User: This site asks a binder to do two things at once. Much of it is greasy: leucines, isoleucines, a phenylalanine and a tryptophan, which reward shape-matched nonpolar side chains. Yet it also includes strand backbone, whose polar groups want hydrogen bonds. The target is a CRISPR-associated ring nuclease from Gammaproteobacteria, and the starting binder is a nanobody.
Target sequence: MLLATTGANPQVLTETLYAIHQSGKAFPEEIFVITTLSNKKKLMEGLFEQGHLQALKDEYNLTDFTFDESHIWLIED
Starting nanobody sequence: QVQLQESGGGLVQAGGSLRLSCAASERISSFLLMGWFRQAPGREREFLAQILISGGNTYYAESVKDRTTISRDNAKNTVYLEMNNLNADDTGIYFCAAIPQDYSDTILGFEYWGQGTQVTVSS

Structure prediction before any mutation:
Amino acid sequence: MLLATTGANPQVLTETLYAIHQSGKAFPEEIFVITTLSNKKKLMEGLFEQGHLQALKDEYNLTDFTFDESHIWLIED
Amino acid sequence: QVQLQESGGGLVQAGGSLRLSCAASERISSFLLMGWFRQAPGREREFLAQILISGGNTYYAESVKDRTTISRDNAKNTVYLEMNNLNADDTGIYFCAAIPQDYSDTILGFEYWGQGTQVTVSS
């Protein structure tokens, strides 16, 4: 299953993944973020540099999805 | 009211190619992403390919990436799927799908779906 999102708020992504996990619905195998360059920098900082994505994965044992910088696509302004 | 209409399905021989079109009832520049899925009877719907309408970025499912192409023509308001070297496992209903432009921090799946077009690969 493919999931796409927009925006710069890493908490929105992690909270949504937690909610999907808790609901028992099919968990996405692929995640894409479509955003601007400045928003990408904020996402990279929160999700990867500050470790919020890994913390979510560790706490809830979420191992079966693909998401990294290559899945962050840029749009203009 | 957004409508997506697939065309180009039908019977093809193994080793052949499919070329599908998806016409949208709105300008495709109003969408963020468009993509193609397929579903064989008794199986879950399978992602094949997607394209970012504004930038043209593409992504393909690993199982088909070596023989599949997604493209768009903004002037014709159409997105295309080409797939080569078909086999019996490619038989199914092929769906076009779209994600509208979104200006909020919202998690989205594909919102708009076509009715699908049948592709049948004969051995």
């Amino acid at each position: 299953m493919l999931l796409a999102t927009t925006g710069a708020n890493p908490q929105v992504l992690t909270e949504t993944l937690y909610a999907i996990h808790q609901s028992g619905k099919a968990f996405p195998e692929e995640i894409f973020v479509i955003t601007t360059l400045s928003n990408k920098k904020k996402l990279m900082e929160g999700l990867f540099e500050q470790g919020h994505l890994q913390a979510l994965k560790d706490e809830y044992n979420l191992t079966d999805f693909t998401f990294d910088e290559s899945h962050i696509w840029l749009i203009e302004d | 009211q957004v409508q997506l209409q697939e065309s180009g399905g039908g019977l093809v021989q193994a080793g052949g190619s499919l070329r599908l079109s998806c016409a949208a009832s709105e300008r495709i520049s109003s969408f963020l992403l468009m993509g193609w899925f397929r579903q064989a009877p008794g199986r879950e719907r399978e992602f094949l390919a997607q394209i970012l309408i504004s930038g043209g970025n593409t992504y393909y499912a690993e199982s088909v990436k070596d023989r599949t192409t997604i493209s768009r023509d903004n002037a014709k308001n159409t997105v295309y799927l080409e797939m080569n070297n078909l086999n019996a496992d490619d038989t199914g209903i092929y769906f076009c799908a779209a994600i509208p432009q979104d200006y909020s921090d919202t998690i989205l799946g594909f919102e708009y779906w076509g009715q699908g077009t049948q592709v049948t690969v004969s051995s």
How does the nanobody meet both demands?

Advisor: Numbering runs straight along each chain. CDR3 handles the backbone: S104, T106 and L108 hydrogen-bond through their own backbones to the target's T6, T5 and A4. Around them, binder side chains cover grease: L32 touches the target's I34, L52 spans I34, W73 and I75, and Q50 and N57 lie against W73. The structures and the verdicts on binding are all computed, from a modelled interface score, and none is measured.

User: Take Y59V in CDR2 together with I107F in CDR3. Y59 hydrogen-bonds to the target's E30 and touches E30, F32 and W73, while I107 sits against L3, T5 and T16. What happens?

Advisor: The modelled interaction gets much weaker, so the start remains the template. Neither new side chain is placed with confidence, so there are no new contacts to read. Valine cannot make tyrosine's hydrogen bond, which may contribute, but the two replacements came together and the blame can't be divided.

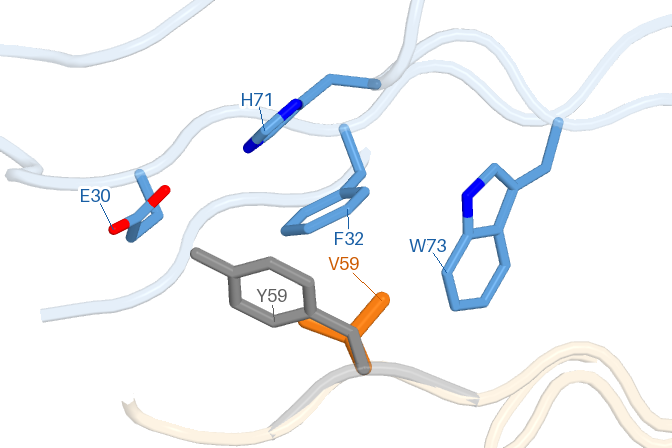
Y59V, with the old side chain in gray, the new one in orange and the target's E30, F32, H71 and W73 in blue, the variant being laid onto the earlier design's pose. These views use one predicted model apiece and draw its polar contacts as dashes; the description keeps to bonds found in a majority of the models.

User: Next, two CDR3 replacements: D105W and F110W. D105 touches the target's G7, and F110 touches L2.

Advisor: The modelled interaction gets stronger, and this design becomes the template. W105 now covers the target's A4, T5, T6, V12 and L13, while W110 reaches L3. Trading a charged side chain for a large aromatic one plausibly suits this mostly nonpolar patch, though the pair was tried together and the gain can't be assigned to either one.

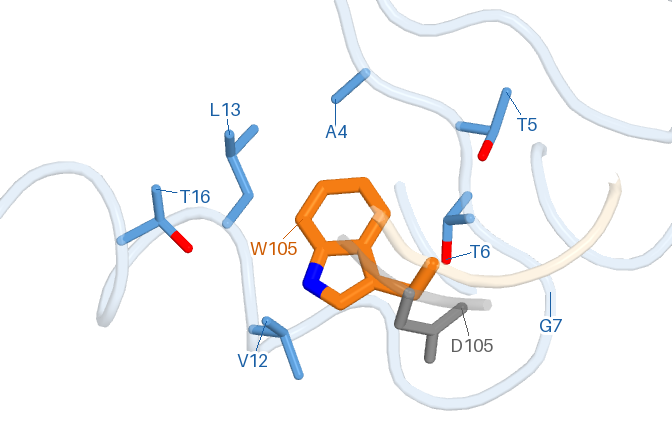
D105W beside the target's A4, T5, T6, G7, V12, L13 and T16.

User: What about Y103N? In the template, that CDR3 tyrosine leans on the target's I75.

Advisor: The predicted strength is essentially unchanged, so Y103 stays in the template. N103 has no lasting contact with the target. Losing the I75 contact at so little cost suggests that it contributes little here.

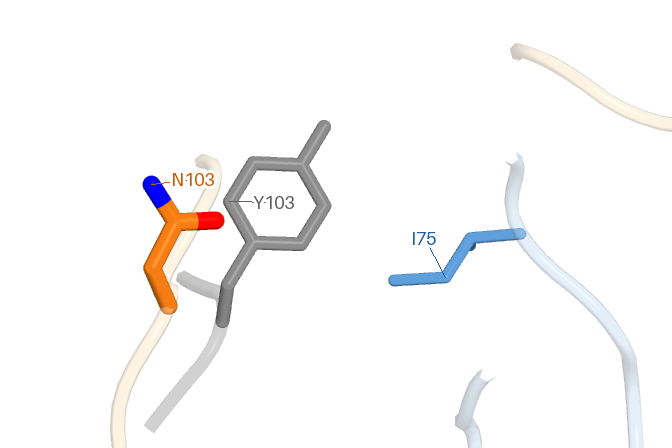
Y103N near the target's I75.

User: Now N57I, in CDR2. N57 rests against the target's W73.

Advisor: Here the modelled interaction gets weaker, and the template is kept. I57 still touches W73, so the contacts alone don't explain the loss. One possibility is that this spot favors a polar side chain over a purely greasy one.

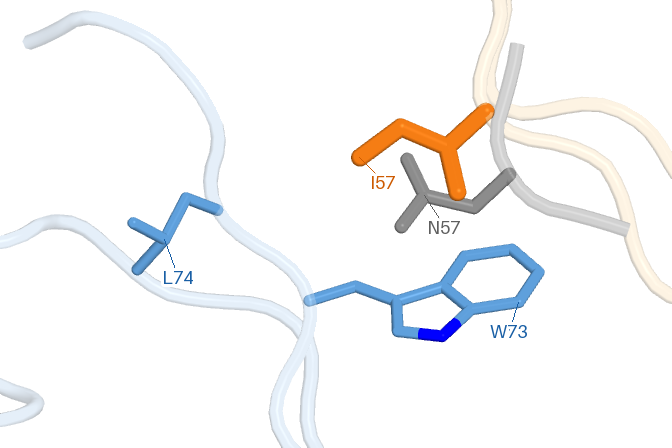
N57I facing the target's W73 and L74.

User: Suppose the same position becomes serine, N57S, alongside T106V in CDR3. T106 pairs backbone to backbone with the target's T5.

Advisor: That design fares much worse: its modelled interaction weakens sharply, and the template stands. Neither S57 nor V106 has a reliable modelled position. Serine is polar like asparagine but smaller, and valine lacks threonine's hydroxyl. With both changed at once, the result doesn't say which matters.

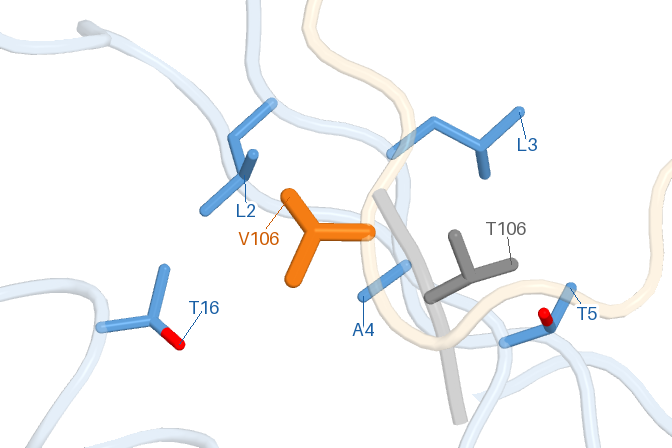
T106V by the target's L2, L3, A4, T5 and T16.

User: Back to position 59, with Y59A alone. In the current template, Y59 touches the target's M1, E30, F32 and W73 and hydrogen-bonds to E30.

Advisor: The modelled interaction gets stronger, and Y59A joins the template. A59 keeps only F32 and W73, giving up M1, E30 and the hydrogen bond. A contact count would not predict a gain; perhaps the smaller side chain relieves crowding, but that is only an inference.

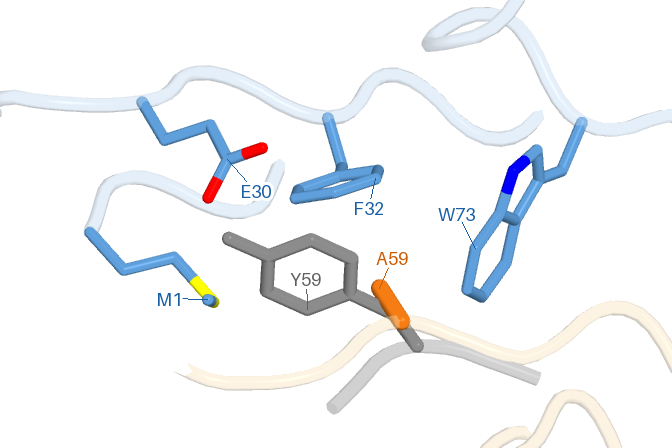
Y59A at the target's M1, E30, F32 and W73.

User: Then G109E, which puts a charged side chain into CDR3 where the glycine has no steady contact with the target.

Advisor: It makes no real difference to the modelled interaction, and the template keeps G109. E109 finds no steady partner on the target either, which fits a position that points away from the interface.

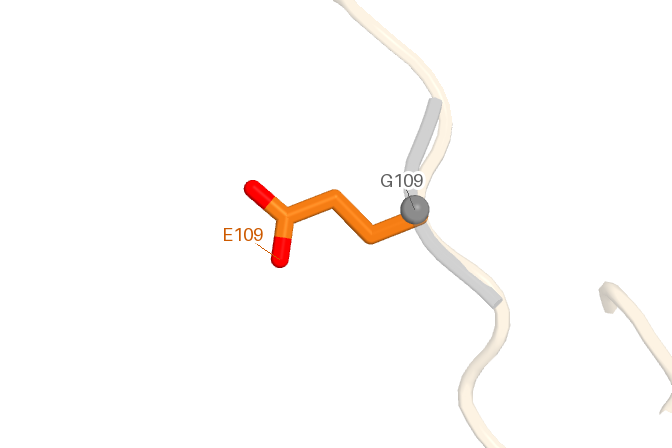
G109E, with no target residue close enough to be drawn.

User: Position 57 again, this time N57V. The asparagine still lies against the target's W73.

Advisor: The modelled interaction gets much weaker, so N57 stays. V57 also touches W73, but the neighboring Y103 loses its contact with the target's I75. That loss is unlikely to be the main cause, since Y103N removed the same contact almost for free. As with isoleucine, a nonpolar side chain may simply suit this spot poorly.

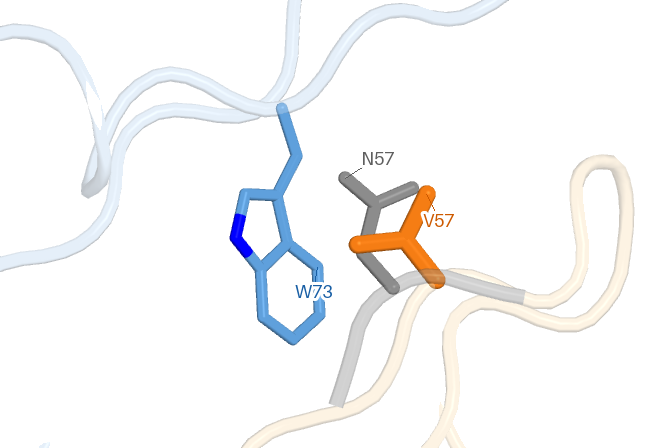
N57V against the target's W73.

User: How about Y103D, a negative charge where the tyrosine meets the target's I75?

Advisor: Again the predicted strength barely moves, and the template keeps its tyrosine. D103 makes no steady contact with the target. Asparagine and aspartate thus agree: the model tolerates losing the aromatic ring here, even when a charge replaces it.

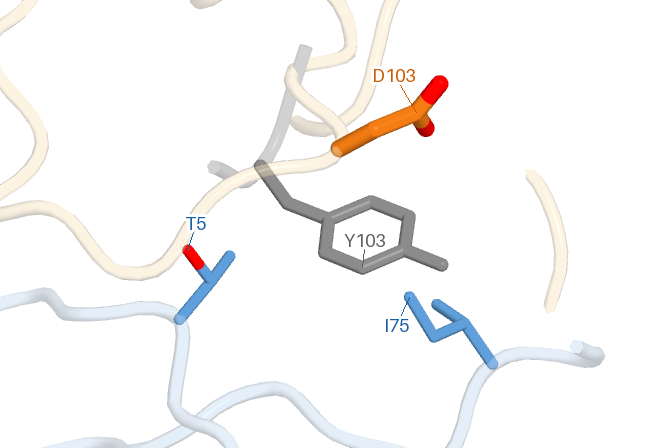
Y103D near the target's T5 and I75.

User: Now a CDR3 pair, L108Y and W110E. L108 bonds backbone to backbone with the target's L3 and touches L3, A4 and T5; W110 touches L3.

Advisor: The modelled interaction gets much weaker, and the template is unchanged. Y108 pairs with the target's L2 instead and touches only that residue, while E110 has no steady contact. Elsewhere, binder residue L32 gains I34 and I107 gains I20, without rescuing the design. A charged side chain is a poor match for the greasy surface W110 covered, but the shift at 108 may matter as much.

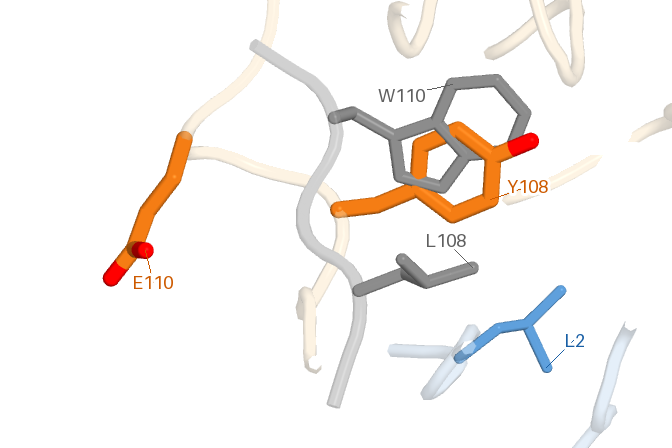
L108Y and W110E at the target's L2, with the old binder laid onto the new pose.

User: Position 59 is now alanine, touching the target's F32 and W73. What does A59L do?

Advisor: It makes the modelled interaction much weaker, so A59 remains. L59 has no dependable modelled position. Leucine is bulkier than alanine and lacks tyrosine's polar hydroxyl, so it may offer the advantages of neither, but the contacts can't confirm this.

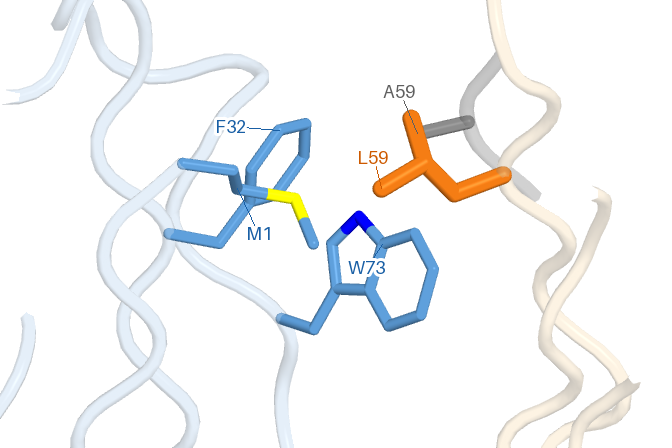
A59L by the target's M1, F32 and W73.

User: Consider D102E, also in CDR3. D102 has no steady contact with the target, and glutamate keeps the charge while adding length.

Advisor: The modelled interaction gets stronger, and E102 enters the template. The longer side chain now touches the target's T5, and T106 gains a second backbone hydrogen bond to T5. Y103 lets go of I75, a contact already shown to be dispensable. Extra reach is the likely benefit.

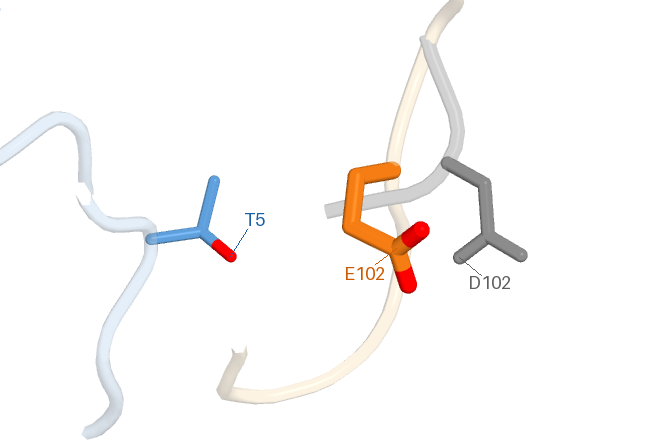
D102E reaching toward the target's T5.

User: Try Q50G with T106V. Q50, in CDR2, touches the target's W73, and T106 now has two backbone hydrogen bonds to T5.

Advisor: The modelled interaction gets far weaker, leaving the template as it was. Neither G50 nor V106 is confidently placed. Glycine has no side chain to cover W73, which could hurt, but T106V has now appeared in two poor designs, each time with a partner, so its own effect remains unproven.

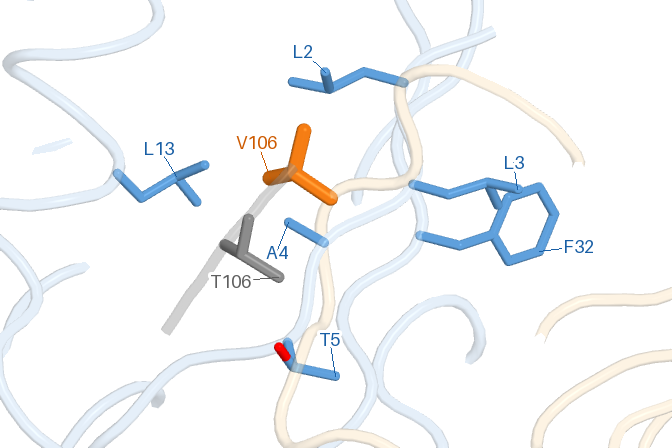
T106V near the target's L2, L3, A4, T5, L13 and F32, the variant being laid onto the earlier design's pose.

User: Does G109E behave differently now that the template carries A59 and E102? G109 still has no steady contact with the target.

Advisor: No, the predicted strength is again about the same, and the template stays put. E109 also remains without a steady target contact, consistent with a side chain that plays little part in the interface.

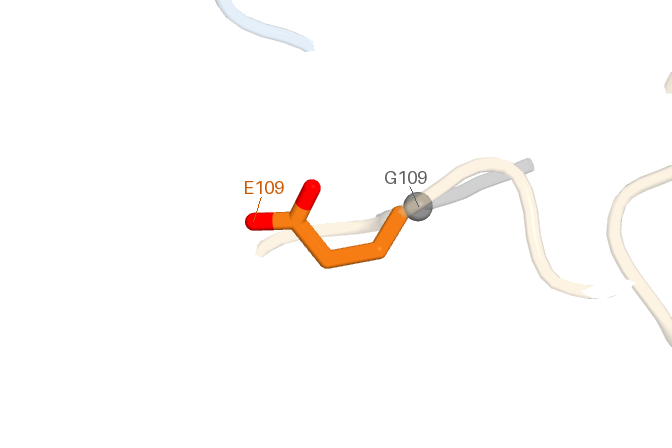
G109E in the newer template, again with no target residue near enough to be drawn.

User: Position 50 alone, then: Q50W, a large aromatic in place of the glutamine that touches the target's W73.

Advisor: The modelled interaction gets much weaker, so Q50 is kept. Yet W50 touches more of the target: M1, L3, F32 and W73. In exchange, the binder's L33 loses W73 and T106 loses one of its backbone hydrogen bonds to T5. The bulky ring probably disturbs its neighbors more than its own contacts repay.

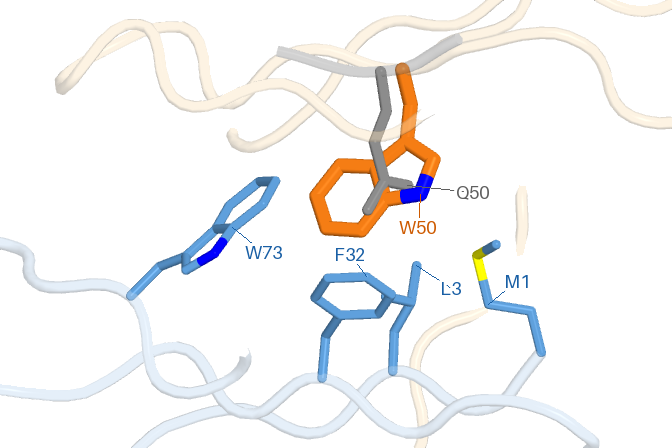
Q50W among the target's M1, L3, F32 and W73.

User: And L32Y, in CDR1, where the leucine covers the target's I34?

Advisor: This one also leaves the modelled interaction much weaker, and L32 stays. Y32 touches I75 instead, and the whole pose shifts. S104 loses its backbone hydrogen bond to the target's T5, L108 its backbone pairing with L3, and I107 its contact with L2. Tyrosine's larger, more polar side chain is probably a poor fit in leucine's place.

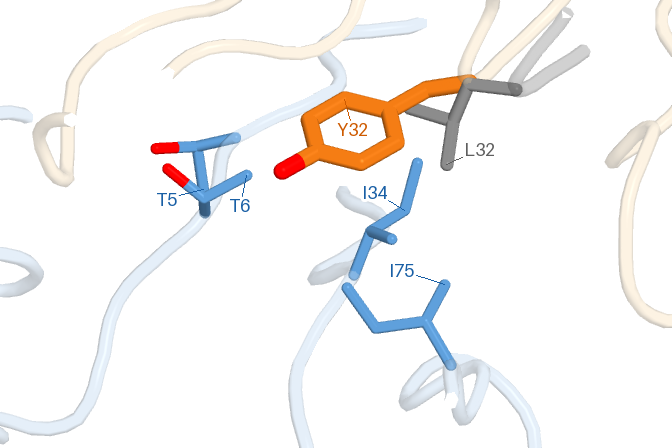
L32Y near the target's T5, T6, I34 and I75.

User: Finally, T106I by itself. T106 holds the target's T5 through two backbone hydrogen bonds.

Advisor: The modelled interaction gets much weaker, and the template holds. I106 touches the target's V12 and T16, but both hydrogen bonds to T5 are gone, and W105 loses T5 and T6. The new greasy contacts apparently don't make up for the lost backbone bonding.

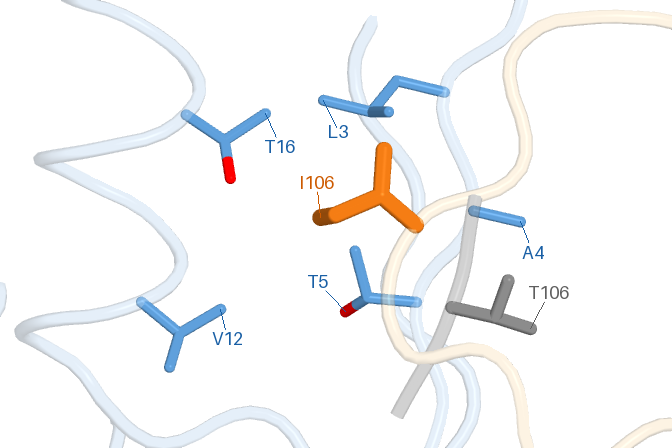
T106I by the target's L3, A4, T5, V12 and T16.

User: So which design ends up best?

Advisor: The one carrying Y59A, D102E, D105W and F110W. Its modelled interaction is much stronger than the start's, though the predicted interface earns only moderate confidence.
Final nanobody sequence: QVQLQESGGGLVQAGGSLRLSCAASERISSFLLMGWFRQAPGREREFLAQILISGGNTAYAESVKDRTTISRDNAKNTVYLEMNNLNADDTGIYFCAAIPQEYSWTILGWEYWGQGTQVTVSS

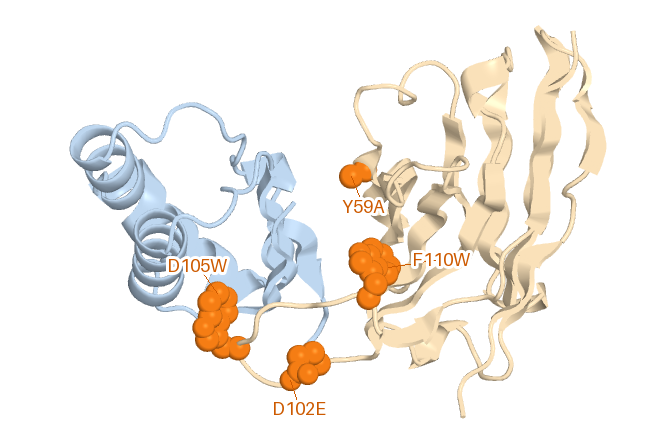
The whole final complex, target in pale blue and binder in pale orange, with the side chains that differ from the start as orange spheres.

User: What, then, does this target want from a binder?

Advisor: The predictions favor a CDR3 that bonds to the target's strand through its backbone, chiefly T106 to T5 and L108 to L3. Keep threonine at 106: isoleucine alone breaks that bonding, and valine appears only in poor designs, never by itself. Around this core, the model favors tryptophan at 105 and 110 as a pair, with their separate shares unknown, and glutamate at 102, long enough to reach T5.

CDR1 and CDR2 should cover I34, F32 and W73 without crowding. That means leucine rather than tyrosine at 32, glutamine rather than tryptophan at 50, and asparagine rather than isoleucine or valine at 57. At 59, small alanine beats both tyrosine and leucine. Positions 103 and 109 tolerate change, so they offer little to gain by the replacements tried.

What to avoid is extra bulk or grease added for its own sake: several replacements here kept or gained contacts and still weakened the modelled interaction. Whether any of these nanobodies truly binds remains unknown.